Mutating a minibinder against a DUF5666 domain-containing protein

The target is a DUF5666 domain-containing protein from Gemmatimonadota.

Target sequence: MSGGRLRGAAGAALLLASAACARPMTQDPATAPAQGATQATVSSVEGIVATVGSAPMNVHVQVTPTGGRPVTVTGPLAGEIRRLGGARVLVRGRPGASQIEATDYEVVSVEGRRVVMGVVERGADGGVQLRLADGSAVRLTGGTSTLQPGQKVWVQGPTTVTVQTFGVVRP

Starting binder sequence: QRFDERNFQPLFFFEWGETAFYVGLYRENGRWRLAYVLIDRGRVRMFYSLADWLRAGSRLRDRDVYRQFRRALRAELRRVRRQ

A model of the two together, with the target as the first chain:
């Protein structure tokens, strides 16, 4: 039974109309014009990751440079960059109007400290190691008990990489 | 009253690590009300007062989170008003 209360929650619909604002801005298409040109040039942006969403289903993954305006991250990497909320990242990709289609990224820091990023592997001795993008491996010690082979993670720790904190960017 | 996400319809959110701010509609006793939610490292707090919600957010240890949240909220309100 659709009661008047459900339709009276049209205050919700009215709020949505006020928030109609839910603005038909969808995140999927990078439809805004490029910053003066569409080109093969690779640009970069470095800043803090945040995610902002608004009804009906507009979700924006953003990187905000220090003192700058937010830049929306588009493309297949947006999903894993979303998991880096609060981290400082360097994103490389094709520029657009207040947008970047990410083709690559690296984590610069988390909470102001540098990180090591790579894919978790089990080493030959049964220990945990991190396979870096350049193909090298770093042995991990310390708080590694919940790390699973195949996860792409960032890690932090003192001197040698003794894990104190970590984040999973690709499960 | 305990927050039940099944009764919550989000309209706006801002996510930053283990912190999130939501604005949405919460169903309680068959009625929908505008509600504000702060999630911080797994702790969920719901408010019906915007001022109380913003005050709670302003007391987070990470001042950058609150500052960026406020920037996003203001930008969203400006977009709403221009529609």
């Amino acid at each position: 039974m659709s009661g008047g209360r459900l339709r009276g929650a049209a205050g919700a619909a009215l709020l949505l109309a006020s928030a109609a604002c839910a603005r038909p801005m969808t995140q999927d298409p990078a439809t805004a014009p490029a910053q003066g040109a569409t080109q093969a040039t690779v640009s970069s942006v470095e800043g803090i990751v945040a995610t902002v969403g608004s009804a009906p289903m507009n979700v924006h993954v953003q990187v905000t440079p220090t003192g700058g305006r937010p830049v929306t991250v588009t493309g297949p990497l947006a999903g894993e960059i979303r998991r880096l909320g609060g981290a400082r990242v360097l994103v490389r990709g094709r520029p657009g109007a207040s947008q970047i289609e990410a083709t690559d990224y690296e984590v610069v820091s988390v909470e102001g400290r540098r990180v090591v990023m790579g894919v978790v592997e089990r080493g030959a001795d049964g220990g945990v190691q991190l396979r870096l993008a350049d193909g090298s491996a770093v042995r991990l010690t310390g708080g590694t008990s919940t790390l699973q082979p195949g996860q792409k993670v960032w890690v932090q720790g003192p001197t040698t990489v003794t894990v104190q904190t970590f984040g999973v960017v690709r499960p | 009253q305990r927050f039940d996400e099944r009764n919550f319809q989000p309209l706006f959110f801002f996510e930053w690590g283990e912190t999130a701010f939501y604005v949405g509609l919460y169903r309680e006793n068959g009625r929908w009300r505008l509600a504000y939610v702060l999630i911080d490292r797994g702790r969920v707090r719901m408010f019906y007062s915007l001022a109380d919600w913003l005050r709670a957010g302003s007391r987070l240890r990470d001042r950058d989170v609150y500052r960026q949240f406020r920037r996003a909220l203001r930008a969203e309100l400006r977009r709403v008003r221009r529609q």

All structures and binding outcomes here are computed predictions, with no experiment behind them.

1. Say we engineer Tyr48Phe into a loop of the starting binder. Gain, loss, or no real change in binding? Prediction: No real change. The mutation removes a hydroxyl group and keeps the aromatic ring. Neither side chain makes lasting contact with the target, which probably explains the indifference, although the modelled pose moves. The starting binder remains the current lead.

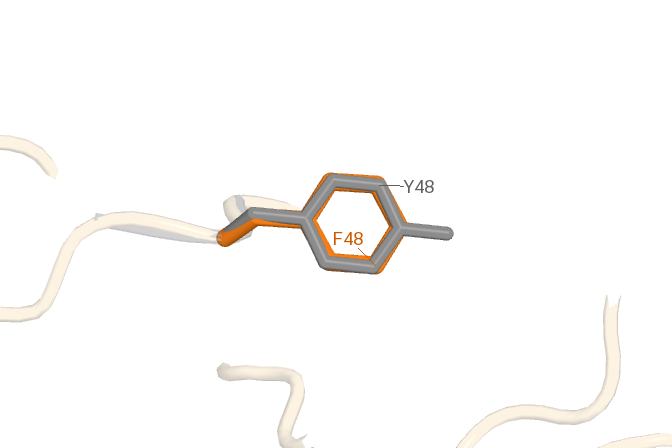
Tyr48Phe, with the old binder laid onto the new pose, the old side chain gray and the new one orange; target residues, blue in the close-ups, are too distant to appear here. Each close-up shows one of several predicted models, with close polar atoms joined by dashes; only those that persist from model to model count as bonds in the text.

2. How would you describe the impact of Glu15Asp, in the binder's first strand, on binding? Prediction: Positive, most likely. Both residues form a backbone hydrogen bond with target Thr51, but the shorter Asp gives up the salt bridge to target Arg82. The binder repositions, and Gly17 loses its backbone bond to target Gly85. In exchange, Gln68 and Arg71 of the binder's second helix settle against target Thr64 and Pro70, respectively. This new packing may outweigh the losses. Glu15Asp is carried forward in the current lead.

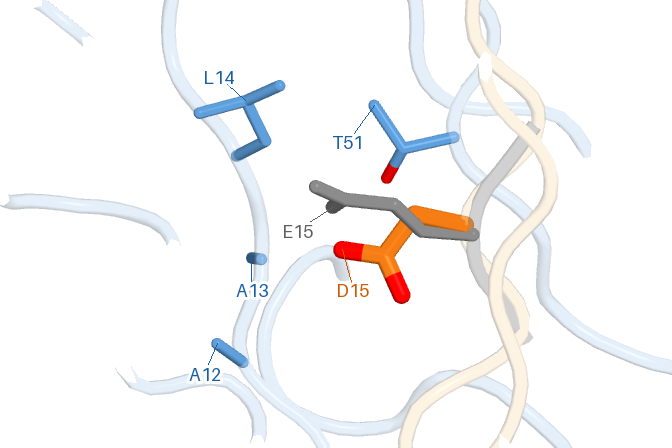
Glu15Asp near target Ala12, Ala13, Leu14 and Thr51, with the old binder laid onto the new pose.

3. What happens to binding in the Glu5Asp candidate, mutated in a loop near the binder's N-terminus? Prediction: It likely stays put. Glu5 lies against target Leu6 and hydrogen-bonds to its backbone, whereas the shorter Asp only grazes target Arg5 and Leu6. Binder Phe8 moves against Leu6 in the new pose, perhaps compensating. The current lead keeps Glu5.

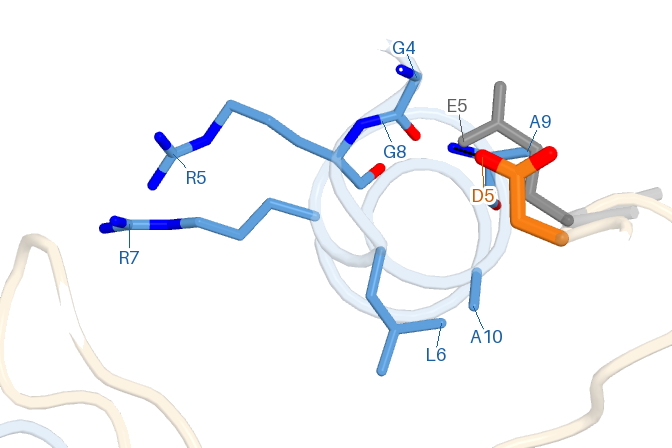
Glu5Asp beside the target stretch from Gly4 to Ala10.

4. Where does the Glu5Ile candidate land relative to the current lead? Prediction: On par. Ile has no polar side-chain group to replace Glu's hydrogen bond, and it keeps no regular contact with target Leu6 or any other target residue. Together with the Asp result, this suggests that the contacts of binder position 5 are dispensable. The mutation is not kept.

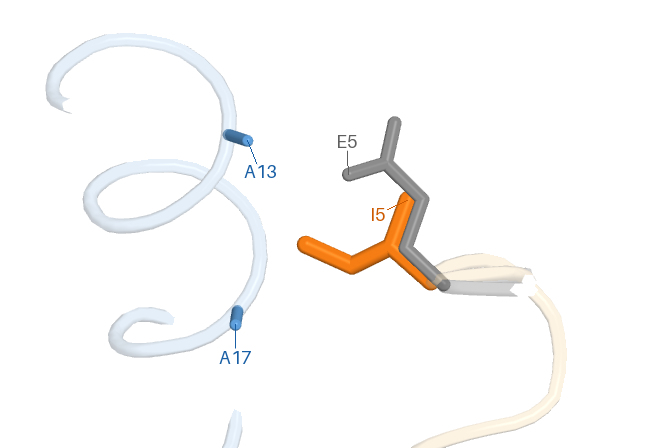
Glu5Ile near target Ala13 and Ala17, with the old binder laid onto the new pose.

5. What does Asp15Trp do to binding? Prediction: It weakens binding greatly. Asp15 sits in the binder's first strand, bonded through its backbone to target Thr51. With Trp there, the complex has no reliable pose, so new contacts cannot be assigned. Added bulk, lost negative charge or both could be responsible. The current lead keeps Asp15.

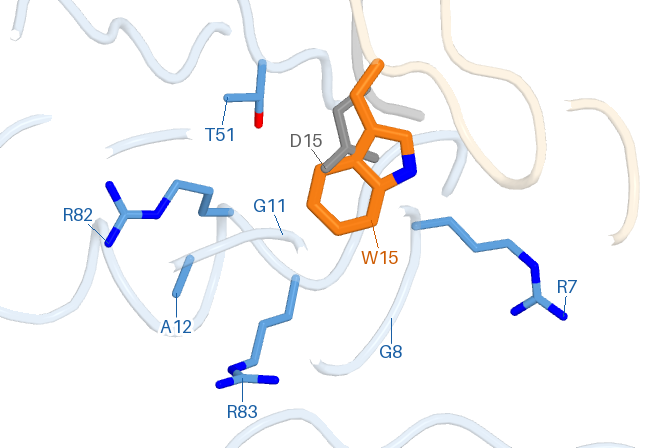
Asp15Trp among target residues including Arg7, Thr51, Arg82 and Arg83.

6. Say we engineer Asp15Thr into the binder. Gain, loss, or no real change in binding? Prediction: Loss. Thr generally suits strands, and the backbone bond to target Thr51 survives. As the pose adjusts, binder Gly17 regains its bond to target Gly85 and binder Val65 meets target Ile48, but binder Trp16 loses its hold on Ile48. Since Thr is small, bulk alone seems unlikely to explain the preferences at position 15, and charge may matter. Asp stays.

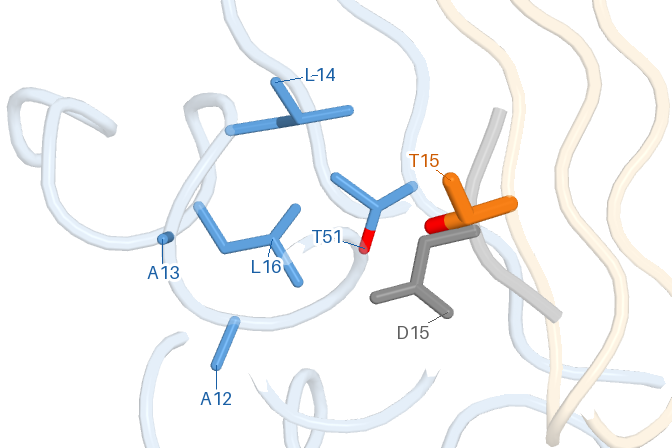
Asp15Thr near target Ala12, Ala13, Leu14, Leu16 and Thr51.

7. How would you describe the impact of Phe12Tyr, in the binder's first strand, on binding? Prediction: Negative, most likely. Phe12 rests on target Val52, a good nonpolar match. Tyr leaves that contact and only brushes target Gly53 and Ser54, possibly because its hydroxyl is poorly suited to the hydrophobic site. New packing between binder Phe8 and target Leu6 does not make up the difference, and Phe12 stays.

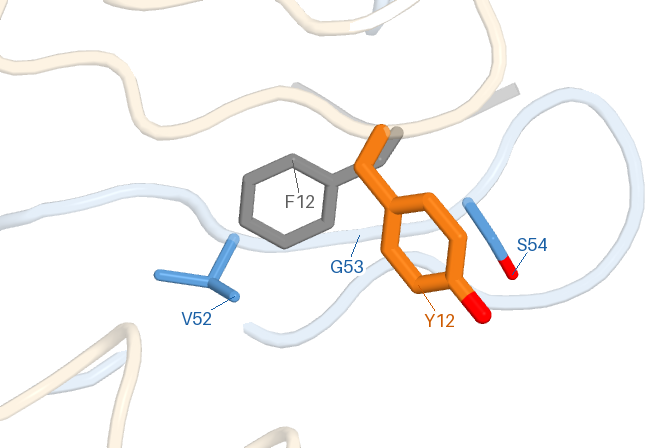
Phe12Tyr beside target Val52, Gly53 and Ser54.

8. What happens to binding in the Tyr22His candidate, mutated in the binder's second strand? Prediction: It likely goes down. Tyr22 makes only glancing contact with target Leu6, while His packs against it, so the contacts do not explain the decline. One possibility is that the larger Tyr ring better supports the binder's own fold. The current lead keeps Tyr22.

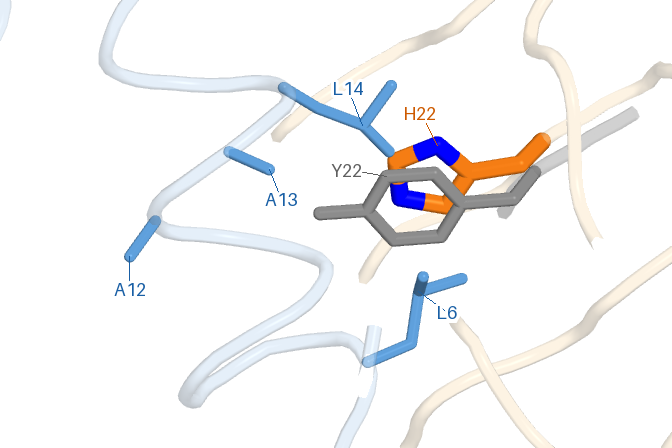
Tyr22His near target Leu6, Ala12, Ala13 and Leu14.

9. Where does the Gly17Val candidate, mutated in the loop after the binder's first strand, land relative to the current lead? Prediction: Far below it. Gly17 only skims target Gly85, yet with Val the complex cannot be placed with confidence. Glycine fits tight spaces and adopts backbone angles that are difficult for a branched residue, and this loop may need either property. Gly17 is retained.

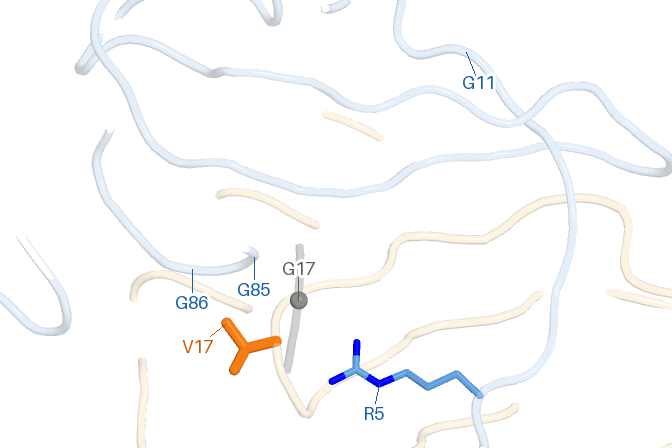
Gly17Val near target Arg5, Gly11, Gly85 and Gly86.

10. What does Trp16Asn, in the binder's first strand, do to binding? Prediction: It weakens binding. Trp16 covers target Ile48, Ala50 and Gly86. The small, polar Asn still touches Ala50 and forms a backbone hydrogen bond with Gly86, but it leaves Ile48. Elsewhere, binder Glu5 meets target Ala9, and binder Asp15 forms a salt bridge with target Arg7. The lost hydrophobic cover apparently matters more than these additions, and the mutation is dropped.

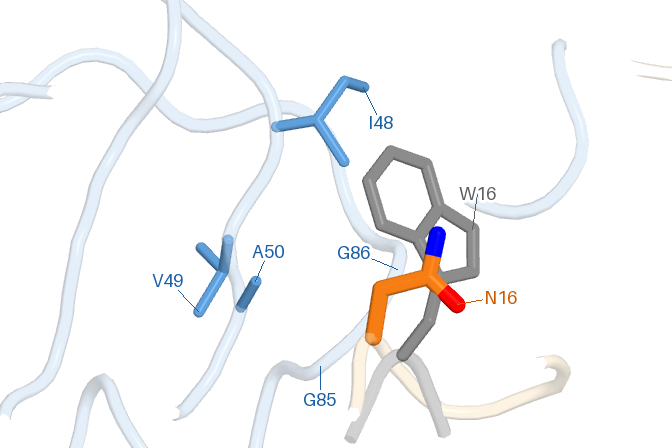
Trp16Asn beside target Ile48, Val49, Ala50, Gly85 and Gly86.

11. Say we engineer Pro10Lys into the binder's first strand. Gain, loss, or no real change in binding? Prediction: Loss. Pro10 lightly touches target Leu14, and in the altered pose Lys lightly touches target Ala55. Such faint contacts say little about the cause. Proline restricts the backbone, so it may help hold the following residues in position against the target. The current lead keeps Pro10.

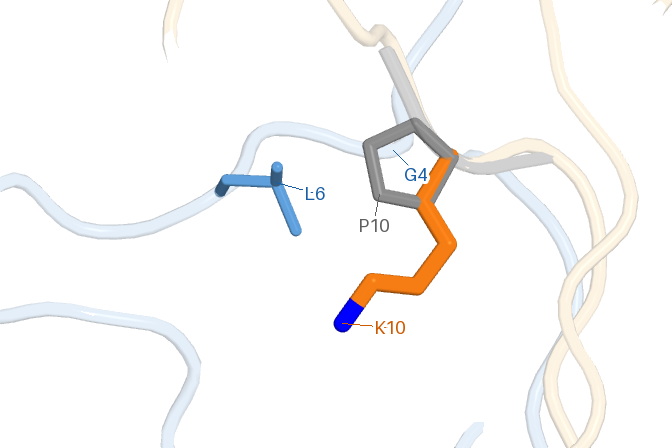
Pro10Lys near target Gly4 and Leu6, with the old binder laid onto the new pose.

12. How would you describe the impact of Arg6Asp, in the loop near the binder's N-terminus, on binding? Prediction: Negligible, most likely. The mutation reverses a charge, but neither side chain engages the target consistently. The pose moves, yet the charge at this position appears to matter little. The current lead is unchanged.

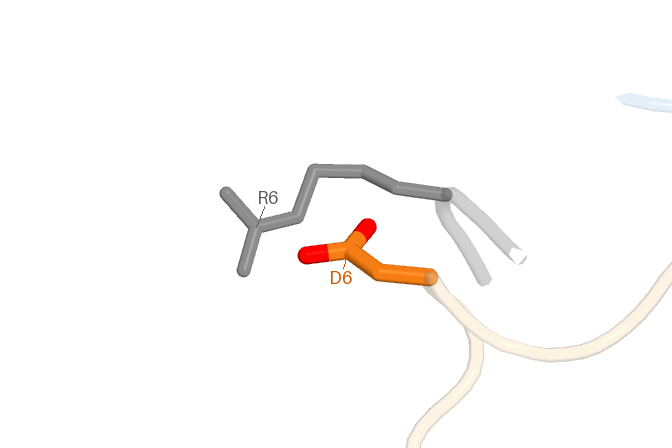
Arg6Asp, with no target residue near enough to be drawn.

13. What happens to binding in the Asp15Asn candidate? Prediction: It likely goes down sharply. Asn is almost the same size as Asp but neutral. Even so, the arrangement in which binder residue 15 bonds to target Thr51 gives way to an uncertain pose. Trp, Thr and Asn all lack the charge and all trail Asp, as does the longer Glu, which suggests a preference for a short acidic side chain. Asp15 has no steady salt bridge in the current lead, so this remains an inference. Asp stays.

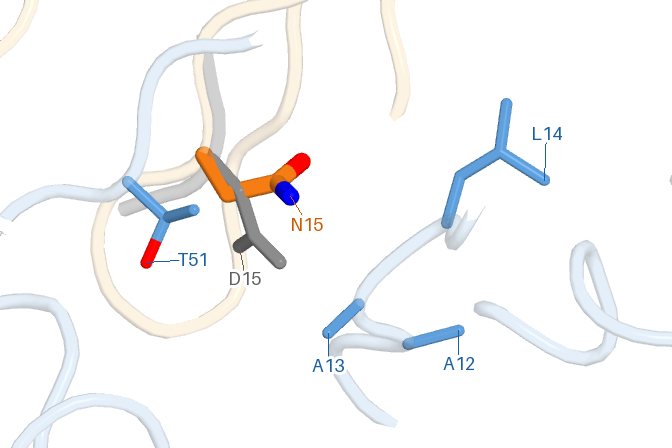
Asp15Asn near target Ala12, Ala13, Leu14 and Thr51, with the candidate laid onto the earlier design's pose.

14. Where does the Trp16Met candidate land relative to the current lead? Prediction: Above it. Met keeps the packing against target Ile48 and Ala50, giving up only Trp's contact with target Gly86. Unlike Asn, it is hydrophobic and reaches Ile48, and its flexible chain may fit the patch more easily than a rigid double ring. The current lead now carries Glu15Asp/Trp16Met.

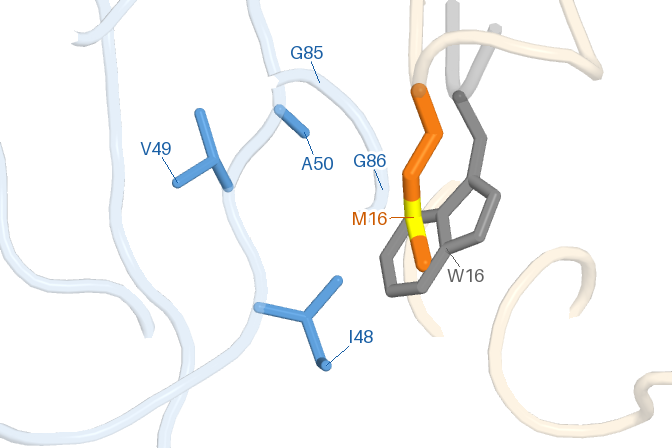
Trp16Met beside target Ile48, Val49, Ala50, Gly85 and Gly86.

15. What does Phe13Tyr, in the binder's first strand, do to binding? Prediction: It weakens binding greatly. Phe13 nestles against target Cys21, Thr51, Val52, Gly53 and Val59, with a backbone hydrogen bond to Gly53. Tyr keeps that bond and the Val59 contact and reaches target Ala55, but loses the remaining packing. Binder Phe12 also comes off target Val52. The site seems to have little tolerance for an added polar group, and Phe13 stays.

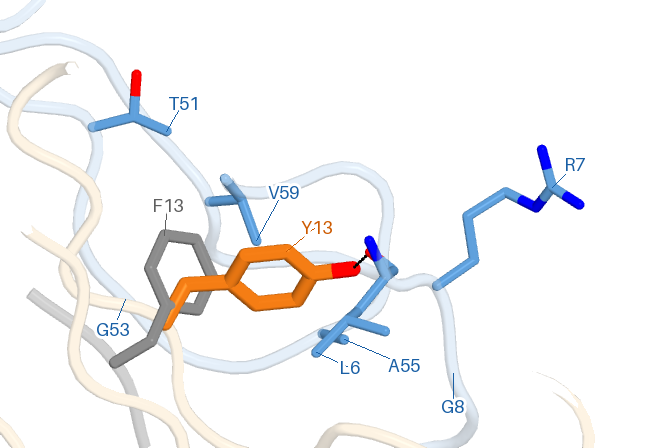
Phe13Tyr among target residues including Thr51, Gly53, Ala55 and Val59.

16. Say we engineer Phe14Leu into the binder's first strand. Gain, loss, or no real change in binding? Prediction: A large loss. Leu touches target Ala50 and Val52 just as Phe does, but the binder's second helix sits differently. Its Arg71 stops packing against target Pro70 and its Ala72 leaves target Val52, while its Gln68 picks up target Ile48. The larger, flat ring may be needed to seat both strand and helix on the target. Phe14 is retained.

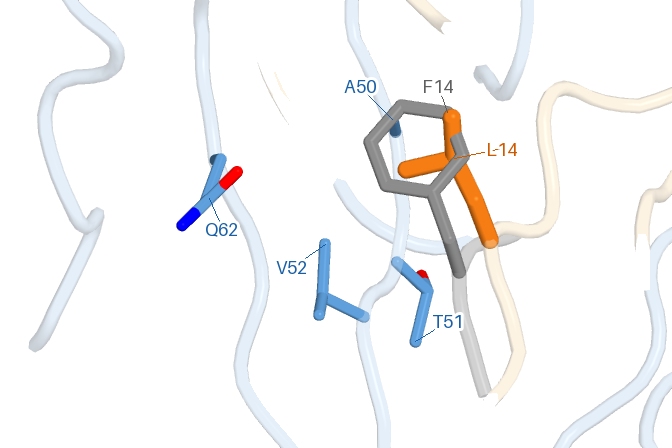
Phe14Leu beside target Ala50, Thr51, Val52 and Gln62.

17. How would you describe the impact of Val80Ala, near the end of the binder's second helix, on binding? Prediction: Negligible, most likely. Neither residue maintains contact with the target, and Ala is comfortable in helices, so trimming this side chain probably costs little despite some movement of the pose. The current lead keeps Val80.

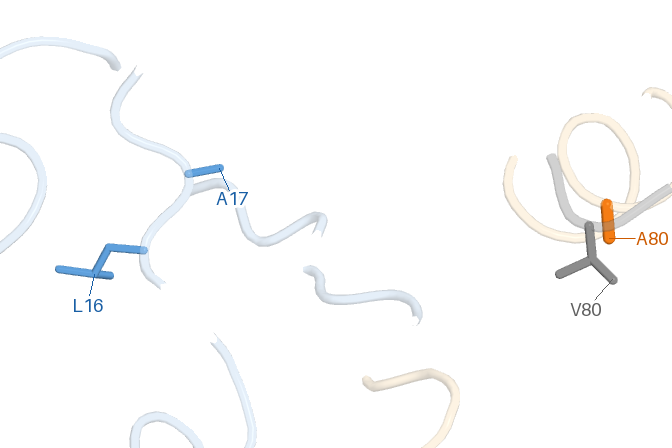
Val80Ala near target Leu16 and Ala17.

18. What happens to binding in the Phe13Gln candidate? Prediction: It likely goes down sharply. Gln preserves the backbone bond to target Gly53, but of Phe's broad packing only the contact with target Val59 remains. Binder Gly17 recovers its bond to target Gly85 without rescuing the candidate. As with Tyr, the backbone bond seems insufficient without a well-fitted nonpolar side chain. Phe13 stays.

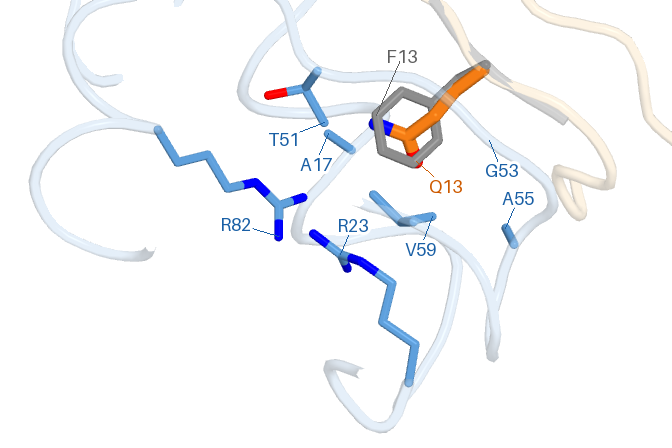
Phe13Gln near target residues including Thr51, Gly53, Ala55 and Val59, with the old binder laid onto the new pose.

The best design overall is Glu15Asp/Trp16Met, which has a confidently modelled interface and is predicted to bind far better than the starting binder.

Final binder sequence: QRFDERNFQPLFFFDMGETAFYVGLYRENGRWRLAYVLIDRGRVRMFYSLADWLRAGSRLRDRDVYRQFRRALRAELRRVRRQ

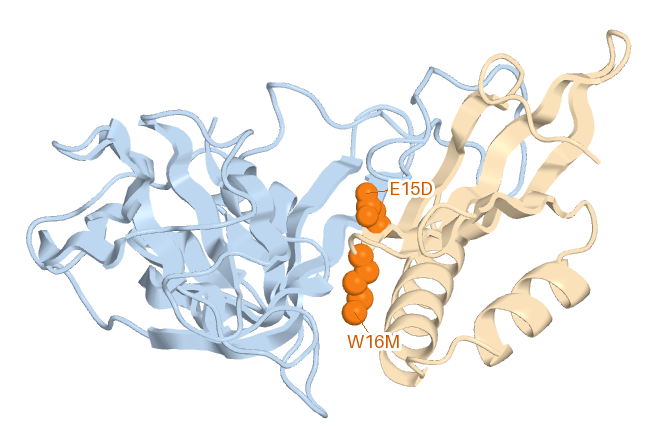
The whole final complex, with the target pale blue, the binder pale orange and the side chains that differ from the start as orange spheres.

For this target, the predictions favor a binder strand that pairs with the target's backbone, through Leu11 to target Ala55, Phe13 to target Gly53 and Asp15 to target Thr51. Along that strand, they favor Phe at binder positions 12, 13 and 14, covering the surface around target Ala50, Val52 and Val59. Position 15 does best with short, acidic Asp, and position 16 with flexible, hydrophobic Met against target Ile48 and Ala50.

The favored model also draws on the binder's second helix, although its contacting residues were not mutated. Gln68 hydrogen-bonds to target Thr64, Arg71 engages the backbone of target Gly68 and lies against target Pro70, Ala72 rests on target Val52, and Glu76 hydrogen-bonds to target Ser54. Outside the helix, binder Phe3 contacts target Leu6.

The predictions favor keeping binder Pro10, Gly17 and Tyr22 despite their light contacts, while positions 5, 6, 48 and 80 tolerate the mutations tried. They argue against adding polar groups at binder positions 12 and 13, shrinking Phe14, removing the charge at 15, placing a small polar residue at 16, or putting a branched side chain at 17.